# Mutants of a nanobody against a Sharpea Hpt domain-containing protein

Target, an Hpt domain-containing protein from Sharpea: MKREDCILHGINYDDGVHRVVDNEELYQHFLKIFPQDPSYYELVNALASKKAEEAFQAAHKLKGVAANLSLDALYKPVCILVEELRRHDLSHIDQSFPPVKKAYVDIVDFITHSS

Starting nanobody (the binder), numbered sequentially along its chain: QVQLVESGGGLVQAGGSLRLSCAASGNISGYGAMGWYRQTPGSQRELVATIVALSGSSAGNTNYVDSVKGRFTISGDNAKNTVYLQMSSLKPEDTAVYYCNLLQLDYDPGPTYVYWGQGTQVTVSS

Modelled complex:
């Protein structure tokens, strides 16, 4: 994956490499396995089942992964969703979840089609 | 604190096999990577193999330096907090001190924790 392409897809590449102690190869490897992280899938299932606490826990994990991998385009909308779910407030999901889905799908599509 | 203990090094003839083990103990949490690095005198440590997990599991994807692909296999045992490096078809150029490494990432934005083992000598004679 090229640094410039990561940036275009909302991945703060330089911050991400710094977080893994300037090990660019390791950062690329973490990005490569991000689509296998179950947190997004767990969030979707919990929201579909209206299980607010499970949804909060899944969203909190996804926020942590996005922060640690510097996935800024995903981190920002997931922060909003996490604070609603912390209150067990499912009344705004139709507005707060679509940006999370879009960012997740865009990043995962980019990663899986890069070599 | 986390401690890493390597074992399994030694002297072996070219074409032979060794299995290195790295047992991690202490407070192991969050997302992480474990791996093997090697170093010869006068050189920097080089990456040999890594295994990464984003959900706190050590059963993740593996990566290898080109010079060991097809000869070395990294694997994990989550129940024992242990990673292994199975080395086959060993060559004299594989002679080095092998170090285990652990990198831990927390769920919240915070410091990255890096741990190293003491190293284990692998010597491949011709």
């Amino acid at each position: 994956m090229k640094r410039e392409d990561c940036i275009l897809h909302g991945i703060n590449y330089d911050d991400g490499v710094h977080r893994v102690v300037d090990n660019e190869e390791l950062y690329q490897h973490f990005l490569k396995i991000f689509p296998q992280d179950p947190s997004y899938y767990e969030l979707v299932n919990a929201l579909a089942s209206k299980k607010a606490e499970e949804a909060f826990q899944a969203a909190h994990k996804l926020k942590g992964v996005a922060a640690n991998l510097s996935l800024d385009a995903l981190y920002k909308p997931v922060c909003i969703l996490v604070e609603e779910l912390r209150r067990h407030d499912l009344s705004h999901i139709d507005q707060s979840f679509p940006p999370v889905k879009k960012a997740y799908v865009d990043i995962v599509d980019f990663i899986t089609h890069s070599s | 604190q986390v401690q890493l203990v390597e074992s399994g090094g030694g002297l072996v003839q070219a074409g032979g096999s060794l299995r290195l083990s790295c047992a991690a103990s202490g407070n192991i949490s969050g997302y992480g990577a474990m791996g093997w690095y090697r170093q010869t005198p006068g050189s920097q440590r080089e990456l040999v193999a890594t295994i990464v997990a984003l959900s706190g599991s050590s059963a993740g994807n593996t990566n290898y330096v080109d010079s060991v692909k097809g000869r070395f296999t990294i694997s994990g045992d989550n129940a024992k907090n242990t990673v292994y490096l199975q080395m086959s078809s060993l060559k004299p150029e594989d002679t080095a001190v092998y170090y285990c490494n652990l990198l831990q990432l927390d769920y919240d934005p915070g410091p990255t924790y890096v741990y190293w083992g003491q190293g284990t000598q692998v010597t491949v004679s011709s």

All structures and binding changes here are computed predictions, not laboratory measurements.

1. Would the mutant with A53S and S57T in CDR2 and P111G in CDR3 bind better or worse than the starting design? Prediction: better. A53 only grazes target F30 and I33, and S53 has no steady contact. Positions 57 and 111 have none before or after. Elsewhere, binder A33 loses its packing on target L26 and F30, and binder L105 leaves F30. These contacts do not explain the gain. All three mutations are carried forward.

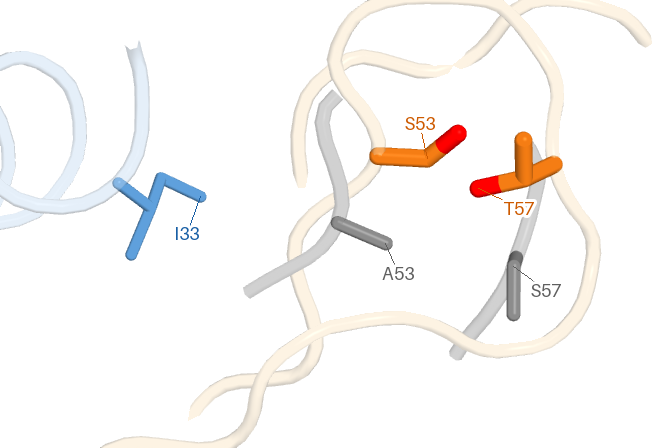
S57T and A53S with target I33; close-ups show old side chains in gray, new ones in orange and target residues in blue. Only one of the repeated predictions is pictured each time, with dashes for its possible hydrogen bonds; the text goes by what most predictions agree on, which may be fewer bonds.

2. Weaker or stronger than the best design so far: the binder with V52T in CDR2 and D108S in CDR3? Prediction: weaker. V52 packs against target H29, F30 and I33, whereas T52 keeps only H29. Position 108 makes no steady contact in either form. The pose shifts: binder L54 leaves target F30, I33 and V65, while binder Y31 gains F30 and I33 and binder A33 regains L26. Trading a methyl for a hydroxyl may suit this hydrophobic patch poorly. Neither mutation is kept.

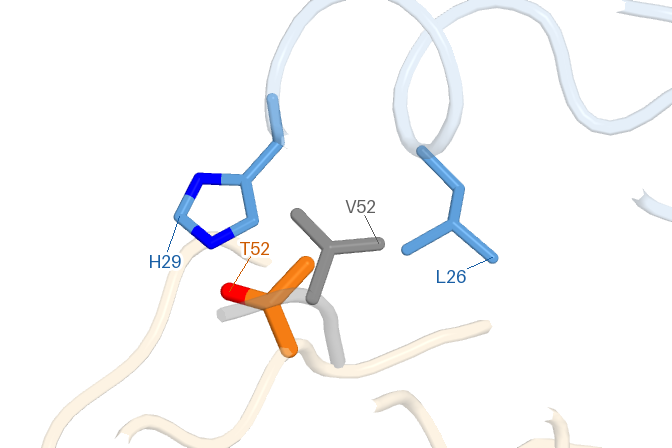
V52T with target L26 and H29, the old binder overlaid on the new pose.

3. Do T50S in CDR2, with L103D and Y107T in CDR3, make the binder stick better? Prediction: no, they make binding far worse. Beforehand, T50 brushes target L26, L103 rests on target V20, and Y107 lies against target G64. The model cannot place the mutant reliably, so its contacts are unknown. A charge beside hydrophobic V20 and the loss of an aromatic ring are both plausible costs. The mutant is dropped.

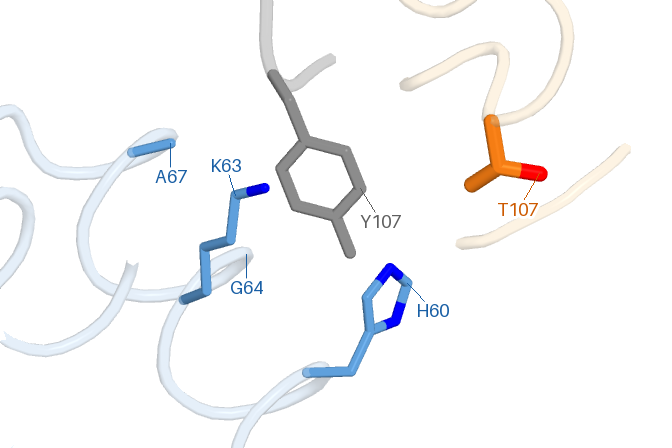
Y107T with target H60, K63, G64 and A67, overlaid on the earlier pose.

4. Is the mutant with V52L and S55L in CDR2 and D106R in CDR3 worth synthesizing for tighter binding? Prediction: no, it probably binds worse. In the best design so far, V52 sits on target H29, F30 and I33, S55 hydrogen-bonds to target D37, and D106 just reaches target N68. The mutant's pose is uncertain. Leucine cannot supply serine's hydroxyl to D37, and the longer side chain at 52 may fit less well. Nothing is carried forward.

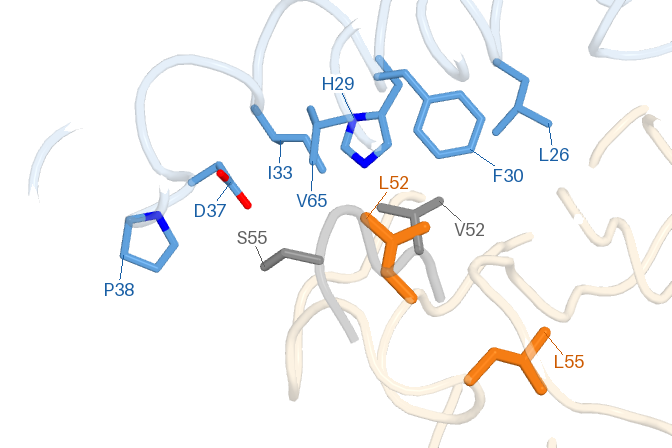
V52L and S55L with target L26, H29, F30, I33, D37, P38 and V65, overlaid on the earlier pose.

5. Would T57S in CDR2 with P109T in CDR3 bind better or worse than the best design so far? Prediction: worse. T57 has no steady target contact and P109 only grazes target R19, yet the mutant has no dependable pose. Such sparse contacts do not explain the loss, although proline's rigid ring may help shape CDR3. T57 and P109 stay.

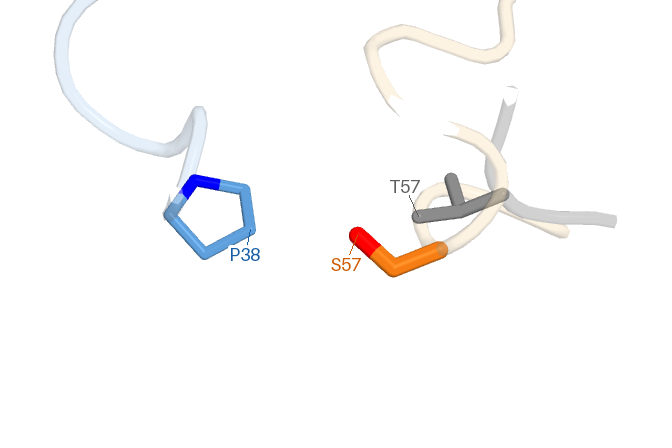
T57S with target P38.

6. Weaker or stronger: the binder with V52L in CDR2 and L103G and T112E in CDR3? Prediction: much weaker. The original V52 covers target H29, F30 and I33, L103 packs against target V20, and T112 hydrogen-bonds to the backbone of target R19. No convincing complex emerges for the mutant. Glycine removes the whole side chain that meets V20, a likely cost, but the other two mutations could contribute. All three are discarded.

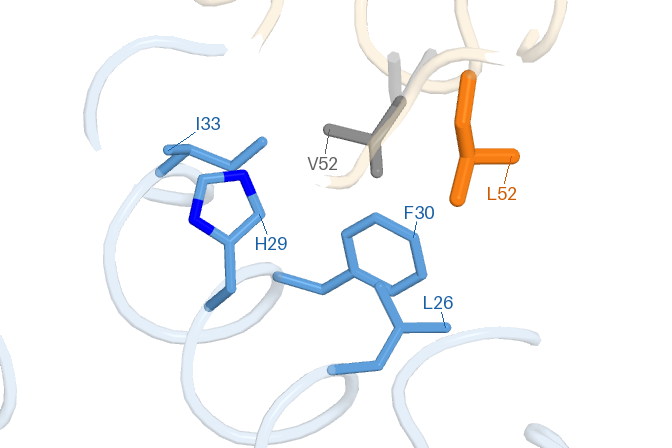
V52L with target L26, H29, F30 and I33.

7. Do S53A in CDR2 and P109G in CDR3 help the binder hold the target? Prediction: no, they make binding worse. Position 53 has no steady contact either way, and G109 loses proline's faint touch on target R19. The binder repositions, with its L54 leaving target F30, V65 and L69, its Y31 gaining F30, and its A33 gaining L26 and F30. As in mutant 5, replacing P109 may loosen CDR3, though neither mutant tests this alone. The pair is not kept.

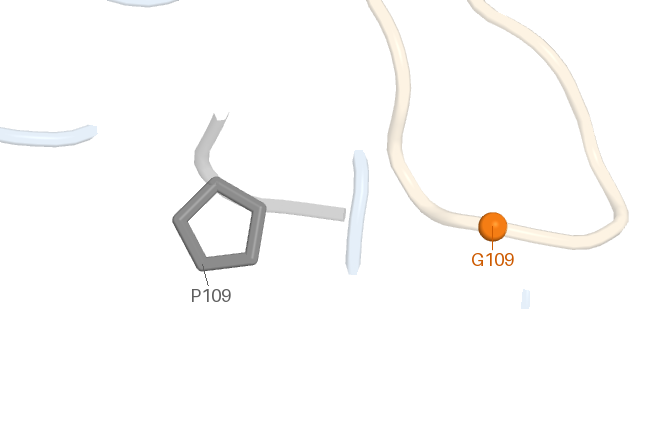
P109G, the old binder overlaid on the new pose, with no target residue near enough to draw.

8. If the goal is tighter binding, is L54M in CDR2 with Y107G and P109D in CDR3 worth making? Prediction: no, it probably binds worse. L54 lies across a hydrophobic patch of target F30, I33, F34, V65 and L69. Y107 packs against target G64, and P109 skims target R19. The mutant cannot be placed with confidence. Methionine is still hydrophobic but more flexible, while CDR3 gives up both an aromatic ring and a rigid proline; any of these could matter. The best design so far is unchanged.

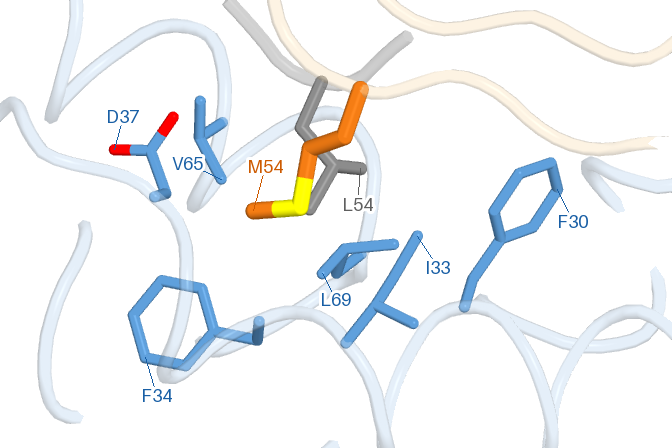
L54M with target F30, I33, F34, D37, V65 and L69.

9. Would G32N in CDR1 with G110Q in CDR3 bind better or worse than the best design so far? Prediction: better. Position 32 only grazes target F30 before and after, and position 110 has no steady contact. The pose changes, however: binder Y31 settles onto target F30, I33 and F34, while binder L54 leaves F30 and I33 and binder V52 leaves I33. Replacing flexible glycines may favor loop shapes that seat the tyrosine ring on this patch. Both mutations are carried forward.

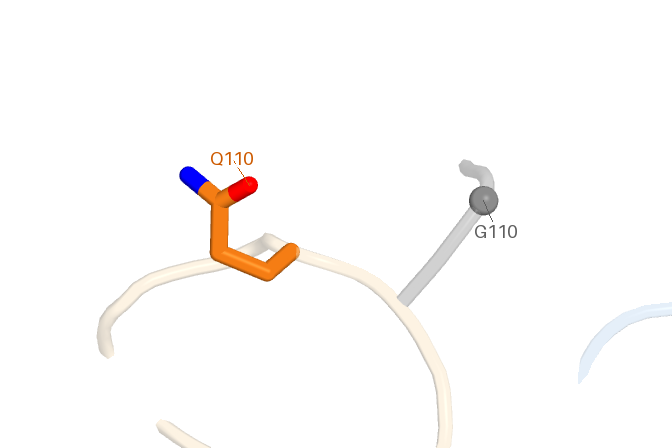
G110Q, the old binder overlaid on the new pose, with no target residue near enough to draw.

10. Weaker or stronger: the binder with S53I and L54N in CDR2? Prediction: weaker. S53 brushes target I33 and L54 now packs against target Q36, but neither replacement holds a steady contact. Binder Y31 loses target F34, and binder L103 and L105 lose target F30 and V20, respectively. New hydrogen bonds, from binder Y37 to the backbone of target V21 and from binder T50 to target N23, apparently do not make up for the lost packing. Both mutations are dropped.

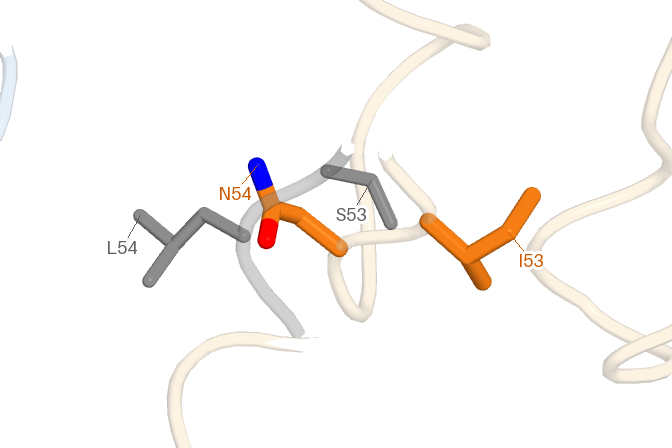
L54N and S53I, the old binder overlaid on the new pose, with no target residue near enough to draw.

11. Do A33G in CDR1 and D106Y in CDR3 make the binder stick better? Prediction: no, they make binding far worse. Binder A33 packs against target L26, and the backbone of D106 hydrogen-bonds to target N68. The mutant has no reliable pose. Glycine removes the methyl that meets L26. Tyrosine retains the backbone atoms at 106, so any harm there may come from an altered loop shape or fit. Neither mutation is retained.

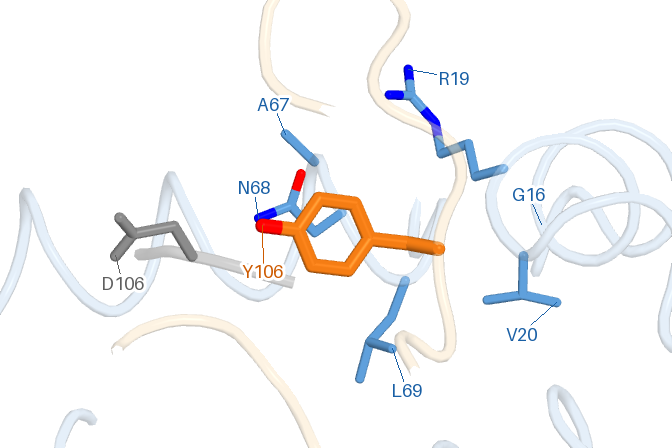
D106Y with target G16, R19, V20, A67, N68 and L69, overlaid on the earlier pose.

12. Is S53T in CDR2 with Q110G in CDR3 worth synthesizing for tighter binding? Prediction: yes, it probably binds better. T53 grazes target I33 just as serine does. Q110 has no steady contact, while G110 lightly touches target N68, and the backbone of binder D108 gains a hydrogen bond to N68. That bond may account for the gain, though it cannot be assigned to either mutation. The reversal at 110 also shows that glutamine there is not required. Both mutations are carried forward.

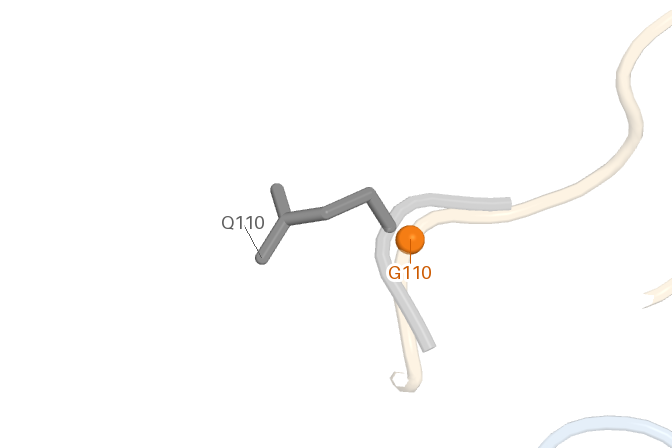
Q110G, with no target residue near enough to draw.

13. Would T53V in CDR2 with D106F in CDR3 bind better or worse than the best design so far? Prediction: far worse. T53 makes only glancing contact with target I33, and D106 bonds through its backbone to target N68. The model finds no trustworthy placement for the mutant. Valine keeps threonine's shape without its hydroxyl, and phenylalanine replaces a small charged side chain with a ring. As in mutant 11, losing aspartate may disturb the loop beside N68. The pair is discarded.

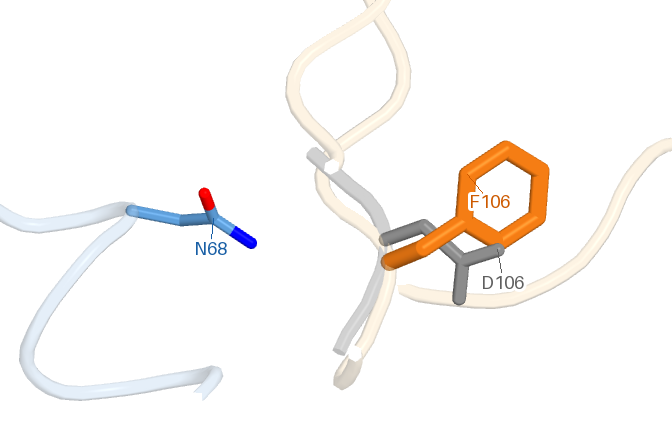
D106F with target N68.

14. Weaker or stronger: the binder with D106E and Y107W in CDR3? Prediction: much weaker. D106 supplies its backbone bond to target N68, while Y107 now hydrogen-bonds to target D37 and packs against D37, K61 and V65. The mutant's pose is unresolved. Glutamate keeps the charge but is longer, and tryptophan stays aromatic but is bulkier and lacks the hydroxyl. This stretch may need a precise fit as well as the same general chemistry. D106 and Y107 stay.

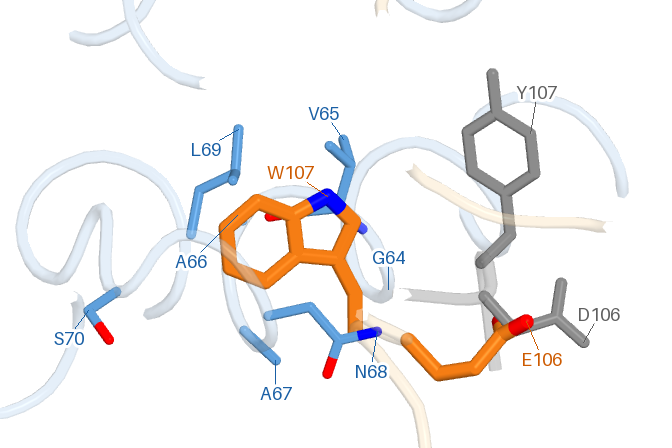
Y107W and D106E with target G64, V65, A66, A67, N68, L69 and S70, overlaid on the earlier pose.

15. Do Y31T in CDR1 and L54P in CDR2 improve the binder's grip? Prediction: no, they make binding far worse. Y31 packs against target F30, I33, F34, D37, V65 and L69 and hydrogen-bonds to D37. L54 rests on target Q36 and D37. The mutant yields no dependable complex. Threonine is probably too short to cover the patch as tyrosine does, and proline may also distort CDR2. Neither mutation is kept.

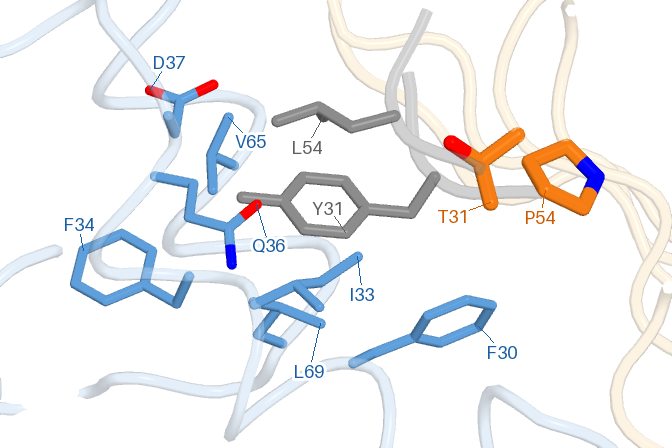
Y31T and L54P with target F30, I33, F34, Q36, D37, V65 and L69.

16. For tighter binding, is V52L in CDR2 with Y107F in CDR3 worth making? Prediction: no, it probably binds far worse. The pose shifts, and position 52 moves from target F30 and I33 to L26 and H29. F107, lacking the hydroxyl, loses the hydrogen bond to target D37 and packs against I33, V65 and L69. Binder Y31 loses D37 and V65, while framework Y37 and L47 gain target V21 and N23, respectively. The tyrosine bonds to D37 may hold the binder in register, but V52L also appears in the weaker mutants 4 and 6. The mutant is dropped.

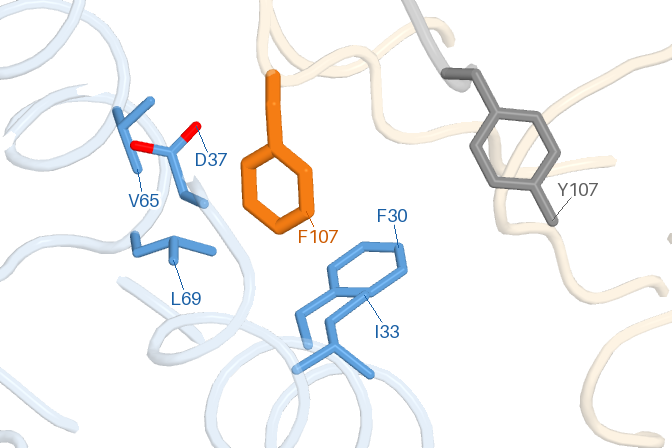
Y107F with target F30, I33, D37, V65 and L69, the old binder overlaid on the new pose.

17. Would L105F with D108K, both in CDR3, bind better or worse than the best design so far? Prediction: far worse. L105 packs against target V20, F30 and N68, and the backbone of D108 hydrogen-bonds to N68. The mutant cannot be positioned reliably. Phenylalanine may be too large for leucine's place, and a long, oppositely charged lysine may change how the loop meets N68. Both mutations are discarded.

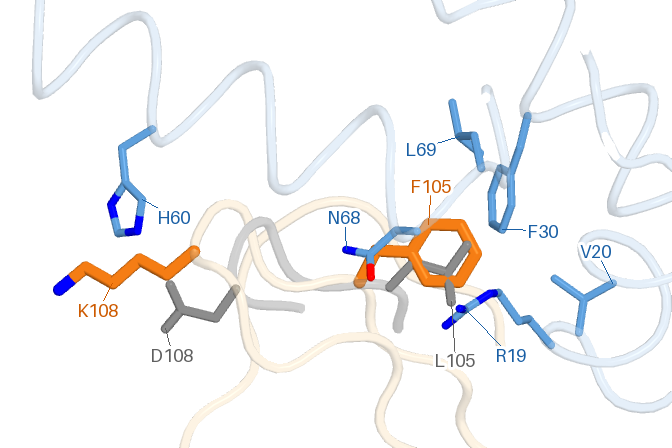
L105F and D108K with target R19, V20, F30, H60, N68 and L69.

18. Weaker or stronger: the binder with G110Q and T112A in CDR3? Prediction: stronger. Position 110 grazes target N68 in both forms. T112 hydrogen-bonds to the backbone of target R19, and A112 makes a backbone-to-backbone bond there, so the hydroxyl is dispensable. The backbone of binder G111 gains a hydrogen bond to N68. CDR3 may sit more snugly against the target, though the two mutations are not separated. Both are carried forward.

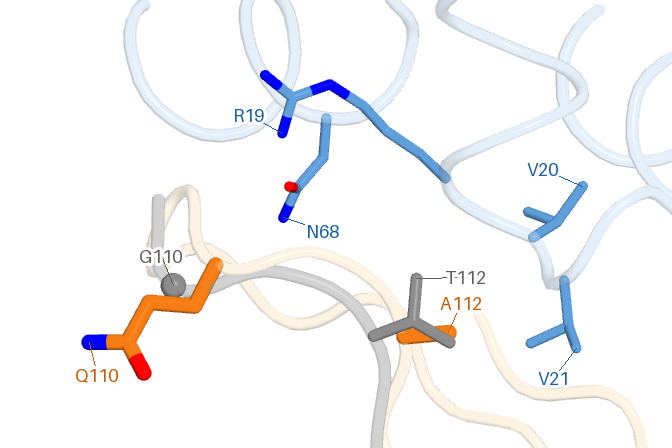
T112A and G110Q with target R19, V20, V21 and N68.

Mutant 18 is the best design overall, with a confidently modelled interface and far better predicted binding than the start. It carries G32N, A53T, S57T, G110Q, P111G and T112A.

Final nanobody: QVQLVESGGGLVQAGGSLRLSCAASGNISGYNAMGWYRQTPGSQRELVATIVTLSGTSAGNTNYVDSVKGRFTISGDNAKNTVYLQMSSLKPEDTAVYYCNLLQLDYDPQGAYVYWGQGTQVTVSS

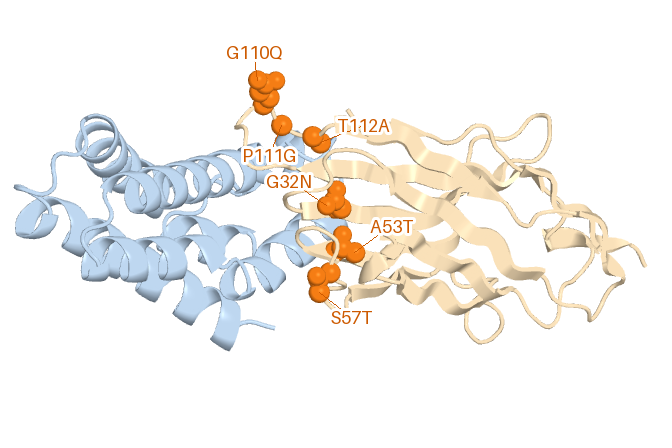
The final complex, with the target in pale blue, the binder in pale orange and side chains that differ from the start as orange spheres.

The predictions favor a binder that covers the target's hydrophobic surface and hydrogen-bonds to the polar groups beside it. Tyrosine suits binder positions 31 and 107: the ring of Y31 covers target F30, I33, V65 and L69, that of Y107 meets K61 and V65, and both bond to target D37. Aliphatic side chains complete the packing, with binder L103 and L105 on target V20 and F30, binder V52 on F30, binder A33 on L26, and binder L54 on Q36 and D37. At the edge, polar framework N63 hydrogen-bonds to target E25.

The predictions also favor a CDR3 that presents its backbone to the target, with binder D106, D108 and G111 bonding to target N68 and binder A112 to target R19. The retained mutations make few side-chain contacts and may work by shaping the loops.

Changes to avoid, on these predictions, are replacing either tyrosine, making 52 larger or polar, removing the hydrophobic side chain at 33 or 103, enlarging 105, and replacing L54, D106, D108 or P109. Every mutant combines several mutations, so these preferences are inferred from recurring patterns and modelled contacts.